Shaping a helical minibinder against a Rubrivirga PIN-like protein

A binding site made largely of loops poses a mixed chemical problem. On the DUF5615 family PIN-like protein from Rubrivirga, acidic side chains and exposed backbone lie beside leucine, isoleucine and proline. A binder has to cover nonpolar surface while leaving polar groups a partner or access to water. All structures and binding effects here are predicted by computation, and none is an experimental result.

Target sequence: MRLLADENVSLLSILLLRDRGLDVVSVLETHPGLDDPDVIRLARRLGRALITFDSDIGERIFKDGDPPPPSVIYLRFIQSDAEETARVVLQLLALDGVRVGESYVTYRNGRVRHQPLPPSTAPE

Starting binder, 84 residues: QMSKKEERKAILKAIKGAAKYALKLVKRIIAIIEILDEVESSDDSESSEERKKRLKRGIKFKIQMFIDTVAALRALLKAYLRAQ

Modelled complex:
Amino acid sequence: MRLLADENVSLLSILLLRDRGLDVVSVLETHPGLDDPDVIRLARRLGRALITFDSDIGERIFKDGDPPPPSVIYLRFIQSDAEETARVVLQLLALDGVRVGESYVTYRNGRVRHQPLPPSTAPE
Amino acid sequence: QMSKKEERKAILKAIKGAAKYALKLVKRIIAIIEILDEVESSDDSESSEERKKRLKRGIKFKIQMFIDTVAALRALLKAYLRAQ
């Protein structure tokens, strides 16, 4: 799976994911300071699932109608350990429930919730 | 091969981006501190002790990210001055 990590995801977590063979692009490395609508647009344009700690991403997609990326992985916890973040992402990617172009996946307190993403009418 | 004018322009863009990110980090640090203050004021349970520990680690983690960003800003300023 091709991934885009927003700026909040620690670069050490990104390196750990890359060590496991994952294709991860970091907004922090490539576009520091990019605002949320542009992060969503970038993930959609690149065809990458978006990893984020930010609840505003979901609000923009579901409430404001921003065209979604292929998938969103929303990590609902305080980032305090780069290994934990990488482990959670690897765990979520091993589940059948993470689907390109269909899922907004929330991780909180060891629980995983899936919501369908709104259908996209704009090309990627 | 970039001209010095093009190089300075690229460095200024990077400085602006890193500065915007640093501001976002400060806002997030303050938000976590506010949550910690609320938890310490109203909840003494053992489960709240684990939550307090996680919040404190999160503050330390983001402070380190901020320190790293400031170091990057300093390096970018040095590169900008050399591109004169």
């Amino acid at each position: 799976m091709r991934l885009l990590a927003d700026e909040n995801v620690s670069l050490l977590s990104i390196l750990l994911l890359r060590d496991r063979g994952l294709d991860v692009v970091s907004v922090l490395e490539t576009h520091p300071g990019l605002d949320d609508p542009d992060v969503i647009r970038l993930a959609r344009r690149l065809g990458r699932a978006l990893i984020t700690f930010d609840s505003d991403i979901g609000e923009r997609i579901f409430k404001d109608g921003d065209p979604p990326p292929p998938s969103v992985i929303y990590l609902r916890f305080i980032q305090s350990d780069a290994e934990e973040t990488a482990r959670v992402v690897l765990q979520l990617l091993a589940l059948d429930g993470v689907r390109v172009g269909e899922s907004y996946v929330t991780y909180r307190n060891g629980r995983v919730r899936h919501q369908p993403l709104p259908p996209s009418t704009a090309p990627e | 091969q970039m001209s010095k004018k093009e190089e300075r322009k690229a460095i200024l863009k990077a400085i602006k981006g890193a500065a915007k990110y640093a501001l976002k980090l400060v806002k997030r640090i303050i938000a976590i501190i506010e949550i910690l203050d609320e938890v310490e004021s109203s909840d003494d349970s053992e489960s709240s002790e684990e939550r307090k520990k996680r919040l404190k680690r999160g503050i330390k983690f983001k402070i380190q990210m901020f320190i790293d960003t400031v170091a990057a800003l300093r390096a970018l300023l040095k590169a900008y001055l050399r591109a004169q």

The binder meets the target with two helices. Each round edits the template, meaning the best design so far, and is judged against it. Edited positions always belong to the binder.

Round 1 makes R54L in the second helix, where Arg54 forms a salt bridge with the target's Glu84 and a hydrogen bond to the backbone of its Ile78. The variant is predicted to lose affinity, so the template stands. No reliable binding pose emerges. Leucine can make neither polar interaction and probably offers too little in exchange here.

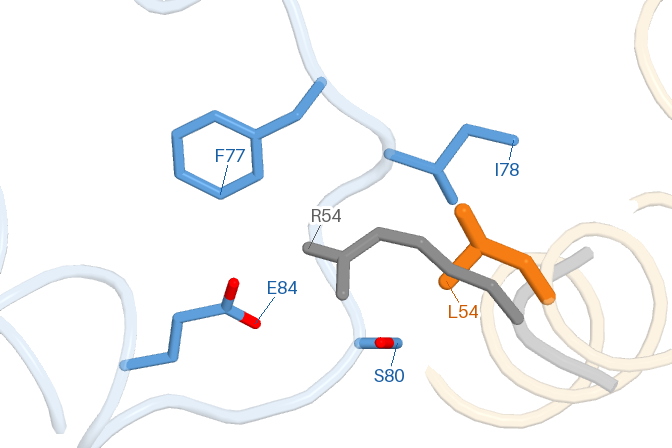
R54L near the target's Phe77, Ile78, Ser80 and Glu84, with the old side chain gray, the new one orange and target residues blue. Throughout, dashed lines are the polar contacts of just the one model drawn; the description keeps to bonds found in a majority of the models.

Round 2 makes L23A in the first helix, at a leucine with no lasting target contact. The variant looks like a better binder in the model and becomes the template. Ala23 also stays clear of the target, so contacts do not explain the gain.

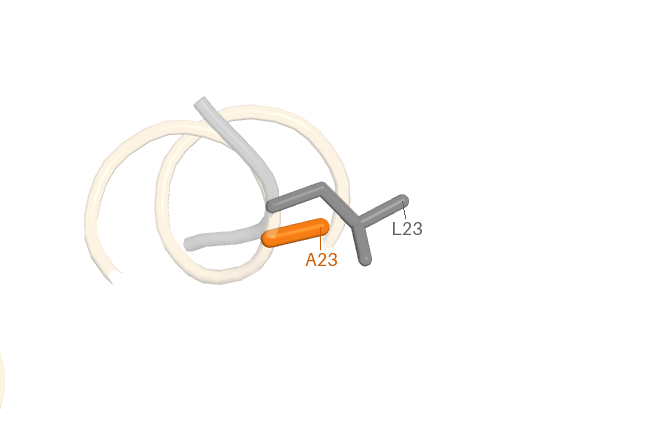
L23A, with no target residue near enough to draw.

Round 3 combines L55P, R57N and F61D in the second helix. Leu55 rests against the target's Ile78, Arg57 grazes its Ser80, and Phe61 lies across its Ser10 and the stretch from Gln79 to Ala82. On a quick pass, the set seems to hurt predicted binding badly, and it is dropped. The pose becomes uncertain. Proline can disrupt a helix, and aspartate puts negative charge near the target's Asp81, but their effects cannot be separated.

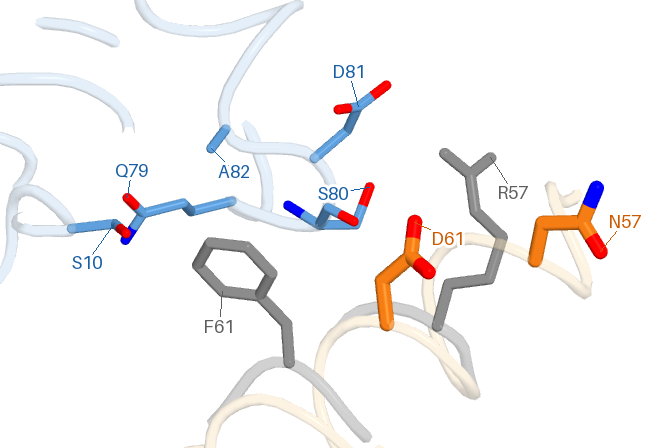
F61D and R57N laid onto the template's pose, near the target's Ser10 and Gln79 to Ala82.

Round 4 makes G58V in the second helix, where glycine only brushes the target's Ile78, Gln79 and Ser80. Predicted affinity goes down sharply, and the edit is set aside. The model cannot place this variant with confidence. A branched side chain may crowd the target loop as this particular template holds it.

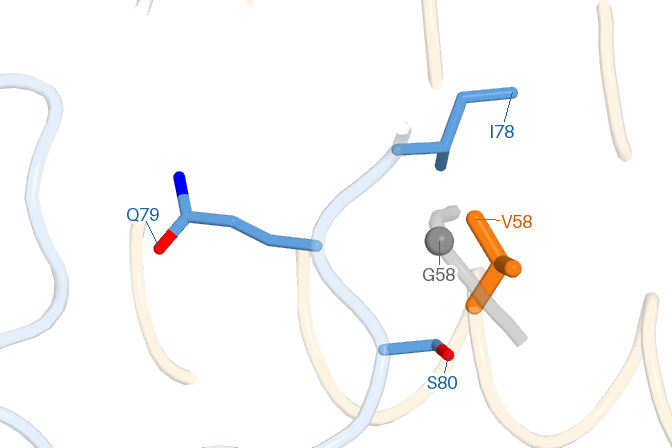
G58V beside the target's Ile78, Gln79 and Ser80.

Round 5 tries G58L at the same glycine, with its faint contact to that loop. This variant is expected to lose much of its affinity, and Gly58 stays. Again no dependable pose appears, which fits a shortage of room in the present arrangement.

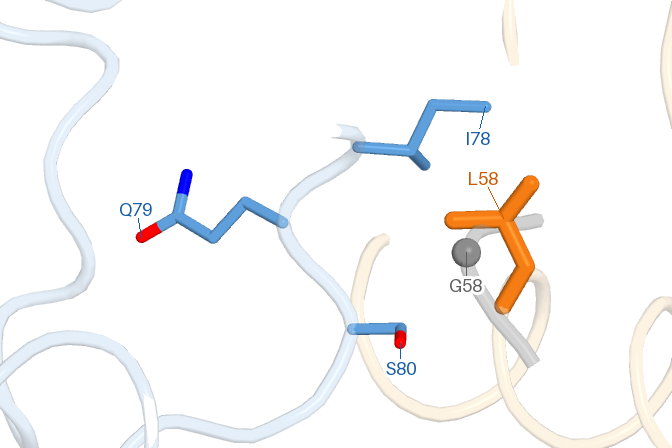
G58L beside the target's Ile78, Gln79 and Ser80.

Round 6 combines Y21F, R28E and K56R. In the first helix, Tyr21 lies against the target's Glu7 and Leu28 and hydrogen-bonds to the Glu7 backbone. Arg28 pairs with the charge of Glu7 and hydrogen-bonds to the target's Asn8, while Lys56, in the second helix, has no steady partner. The variant looks like a worse binder in the model and is discarded. Its placement is unresolved. Reversing a charge beside Glu7 is a plausible cause, though no edit is isolated.

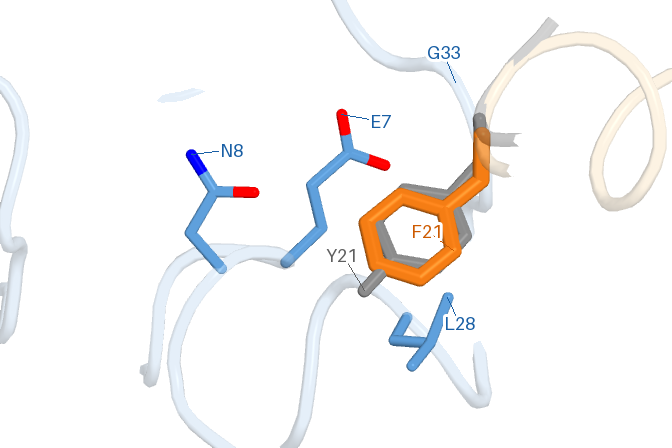
Y21F among the target's Glu7, Asn8, Leu28 and Gly33.

Round 7 combines K24T, G58H and F61Q. Lys24, in the first helix, forms salt bridges with the target's Glu7 and Asp35. Gly58 skims the target loop around Gln79, and Phe61 covers that loop and Ser10. A first look suggests severe harm to predicted binding, so the template stays. No convincing pose is found. Lost charge pairing, added bulk and the missing aromatic ring could each contribute.

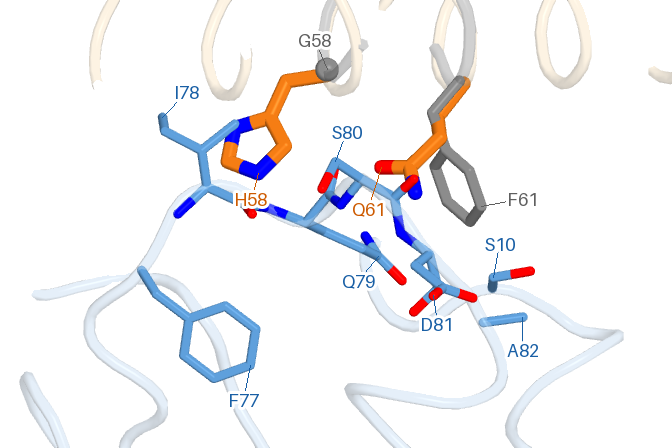
F61Q and G58H laid onto the template's pose, near the target's Ser10 and Phe77 to Ala82.

Round 8 combines Y21F, G58V and A72I. Tyr21 has its hydrogen bond to the target's Glu7 backbone and its contact with Leu28, Gly58 lightly meets the Ile78 loop, and Ala72, in the second helix, makes no regular contact. Predicted affinity goes up greatly, and all three edits enter the template.

Phe21 now nestles against the target's Glu7, Asn8 and Leu28, Val58 against Ile78, and Ile72 against Leu28 and Glu29. The binder's Ala14 and Ala18 pick up the target's Pro32, while its Lys20 lets go of Gly33 and Asp35 and its Lys24 loses the bridge to Glu7. The binder seems to settle differently, trading charge pairs for nonpolar packing. That could explain why Val58 fits here after faring badly alone, but the credit belongs to the combination.

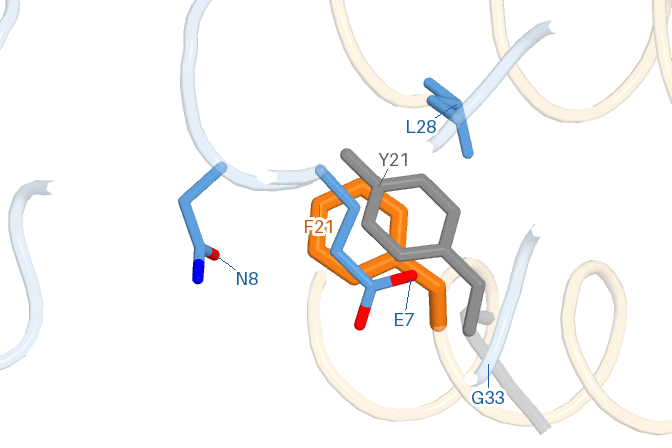
Y21F among the target's Glu7, Asn8, Leu28 and Gly33.

Round 9 makes D37E at a first-helix aspartate that does not engage the target. The variant is predicted to keep the template's affinity and is not adopted. Glu37 likewise finds no partner. The binder's Lys20 regains its salt bridge with the target's Asp35, to no evident benefit.

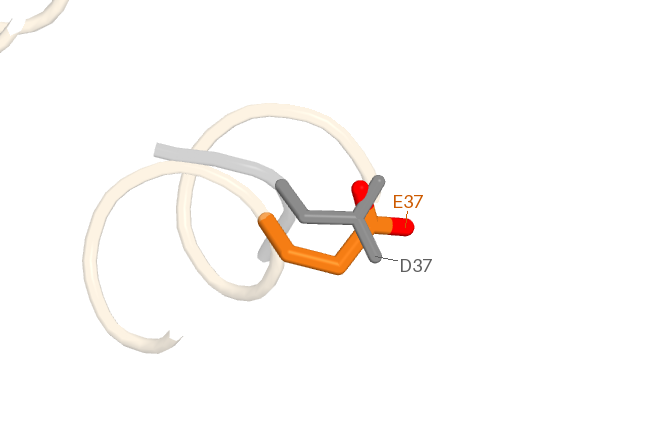
D37E, with no target residue close enough to show.

Round 10 combines F21K, F61L and Q64A. Phe21 sits against the target's Glu7, Asn8 and Leu28, Phe61 spans its Ser10 and Gln79 to Ala82, and Gln64, in the second helix, just reaches its Leu12. The modelled variant looks like a far worse binder and is rejected. It has no well-defined pose. Removing both aromatic rings probably strips away much of the packing, though each edit's share is unknown.

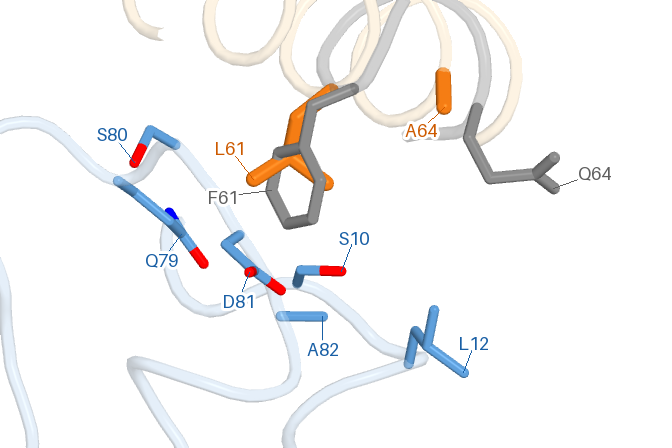
F61L and Q64A near the target's Ser10, Leu12 and Gln79 to Ala82.

Round 11 makes F21L alone, replacing the ring that meets the target's Glu7, Asn8 and Leu28. On a quick pass, the edit seems to hurt predicted binding greatly, so Phe21 stays. Leu21 holds on to Glu7 but loses Asn8 and Leu28, and a new contact between the binder's Asp68 and the target's Leu11 does not compensate. Being nonpolar is apparently not enough, and the reach of a flat ring seems to matter.

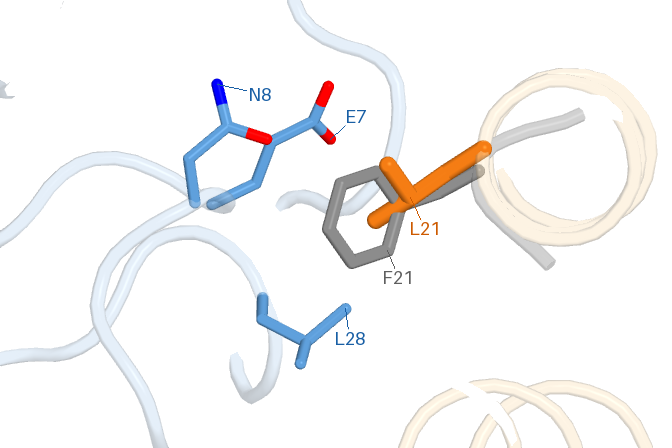
F21L beside the target's Glu7, Asn8 and Leu28.

Round 12 makes M65L in the second helix, where methionine lightly touches the target's Asn8, Ser10 and Gln79. Predicted affinity falls steeply, and Met65 is retained. Leu65 presses against Asn8, while the binder's Lys20 bridges to Asp35 and its Asp68 meets Leu11. These added contacts do not explain a loss. Perhaps flexible, unbranched methionine fits a space that leucine's fork cannot.

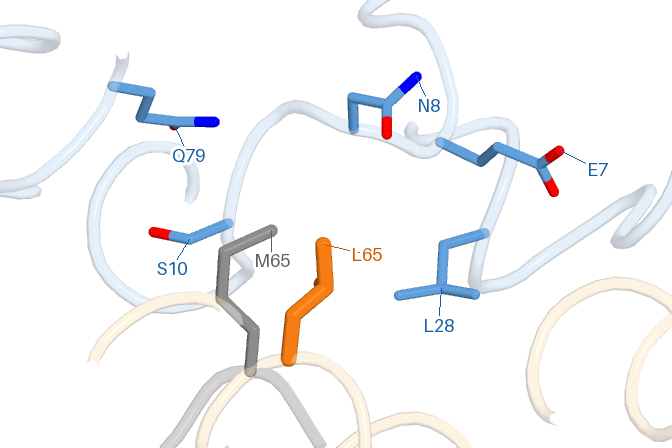
M65L among the target's Glu7, Asn8, Ser10, Leu28 and Gln79.

Round 13 makes K13E in the first helix, at a lysine in marginal contact with the target's Pro32. The variant is expected to keep the template's affinity and is not carried forward. Glu13 makes no sustained contact, so its charge probably matters little at this edge of the interface.

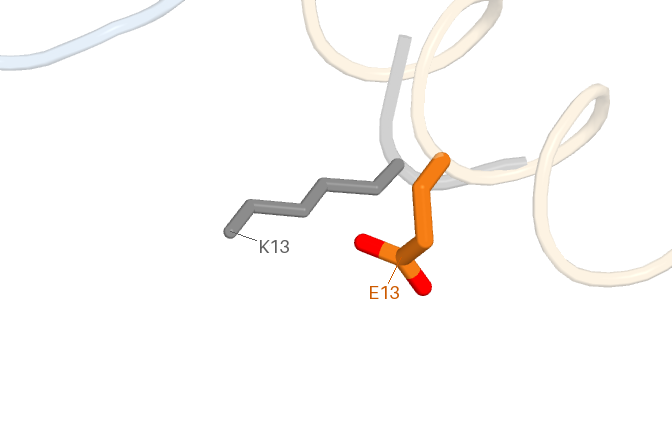
K13E, with no target residue within drawing range.

Round 14 combines G17A, F61Y and I72K. Gly17, in the first helix, grazes the target's Pro32 and Gly33, Phe61 covers its Ser10 and Gln79 to Ala82, and Ile72 leans on its Leu28 and Glu29. The variant looks like a much worse binder in the model, and the template stands. The pose is unreliable. An added methyl, an added hydroxyl and a charge against Leu28 are all possible causes.

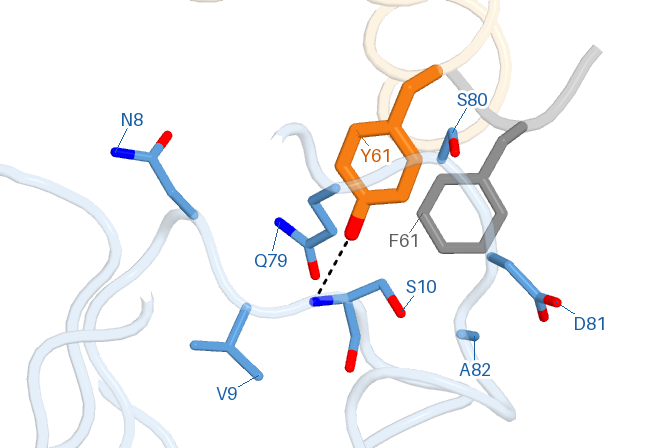
F61Y near the target's Asn8, Val9, Ser10 and Gln79 to Ala82.

Round 15 combines K13D, F21W and F61D. Lys13 skims the target's Pro32, Phe21 fills the patch at its Glu7, Asn8 and Leu28, and Phe61 lies over its Ser10 and the Asp81 loop. At first pass, the set seems very damaging to predicted binding and is dropped. The model finds no settled pose. Since position 13 tolerates glutamate, suspicion falls on the bulk of Trp21 or the charge of Asp61.

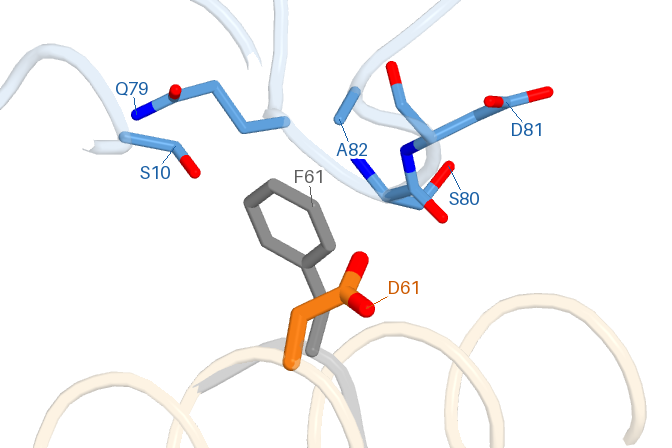
F61D laid onto the template's pose, near the target's Ser10 and Gln79 to Ala82.

Round 16 combines A14K, R54F and V70M. Ala14, in the first helix, touches the target's Pro32. In the second helix, Val70 has no stable target contact, and by now neither does Arg54. Predicted affinity goes up, and this variant becomes the template.

Lys14 keeps the Pro32 contact and adds a hydrogen bond to the backbone of the target's Thr30. Phe54 settles against Ile78, Met70 stays off the target, and the binder's Lys20 bridges to Asp35 again. Unlike in round 1, replacing Arg54 sacrifices no polar contact. The new ring and hydrogen bond are both plausible contributors, but neither is tested alone.

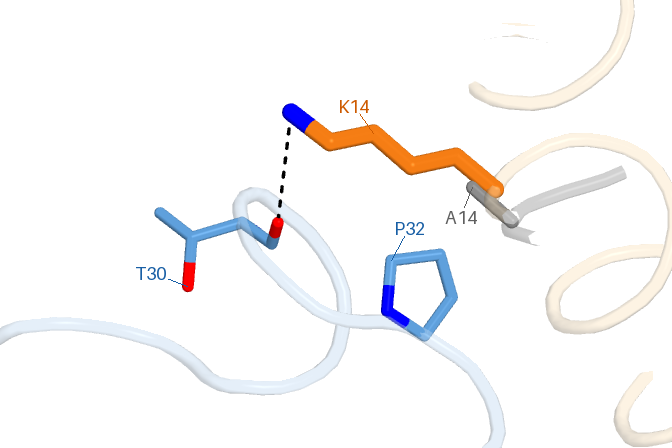
A14K beside the target's Thr30 and Pro32.

Round 17 makes E46S in the second helix, at a glutamate with no consistent target partner. The variant is predicted to hold its affinity, and the template is unchanged. Ser46 makes no contact either. The bridge from the binder's Lys20 to the target's Asp35 disappears, again suggesting that it adds little.

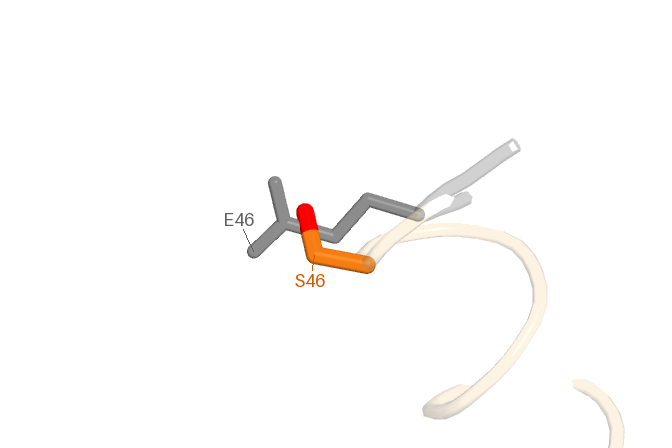
E46S, with no target residue near enough to draw.

Round 18 makes L73K in the second helix, where leucine has no enduring contact with the target. In the model, the variant looks like neither a better nor a worse binder, and it is not taken up. Lys73 also leaves the target alone, probably keeping its charge in water.

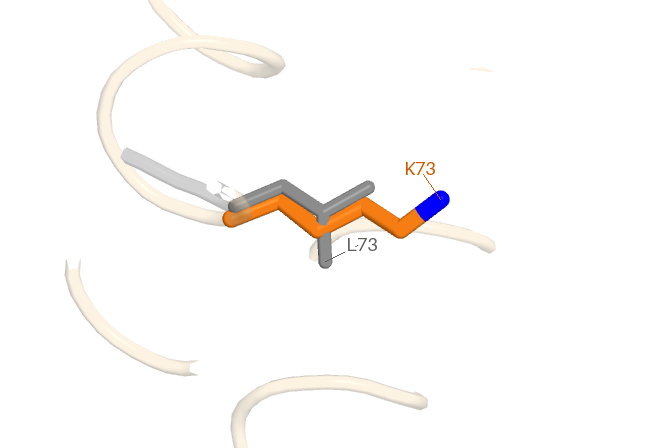
L73K, with no target residue close enough to show.

Round 19 makes G17I, at the glycine that brushes the target's Pro32 and Gly33. On a quick pass, the edit seems to hurt predicted binding severely, so Gly17 remains. No trustworthy pose results. The helix probably runs too close to this loop to admit a side chain, which would also fit the alanine variant of round 14.

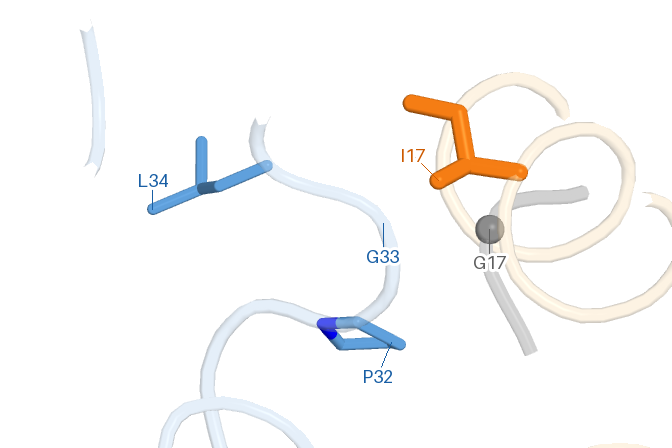
G17I beside the target's Pro32, Gly33 and Leu34.

The best design overall is the round 16 template, carrying A14K, Y21F, L23A, R54F, G58V, V70M and A72I. It is predicted to bind far better than the starting design, with a confidently modelled interface.

Final sequence: QMSKKEERKAILKKIKGAAKFAAKLVKRIIAIIEILDEVESSDDSESSEERKKFLKRVIKFKIQMFIDTMAILRALLKAYLRAQ

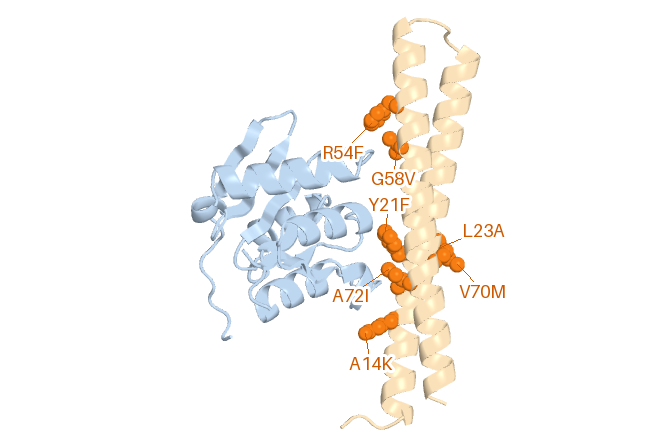
The whole final complex, with the target pale blue, the binder pale orange and side chains that differ from the start as orange spheres.

Against this target, the predictions favor closely fitted nonpolar side chains with a few polar contacts around them. On the binder's first helix, they favor Phe21 against the target's Glu7, Asn8 and Leu28, and small residues, Gly17 and Ala18, facing its Pro32 loop. Lys14 and Arg28 donate hydrogen bonds to the target's Thr30 backbone and Asn8, while the salt bridge from Lys20 to Asp35 appears optional.

On the second helix, they favor Phe61 across the target's Ser10 and Gln79 to Ala82, flexible Met65 at its Asn8, and Ile72 at its Leu28 and Glu29. Phe54 and Val58 cover the target's Ile78, with Arg57 alongside at Ser80. Phe54, Val58 and Ile72 are supported only within their combinations, and although every variant lacking Phe61 is predicted to bind far worse, each carries other edits too.

The predictions argue most directly against leucine at binder positions 21 and 65, isoleucine at 17, and extra bulk at 58 without accompanying changes. More tentatively, they discourage proline within the second helix and acidic residues facing the target's Glu7 or Asp81.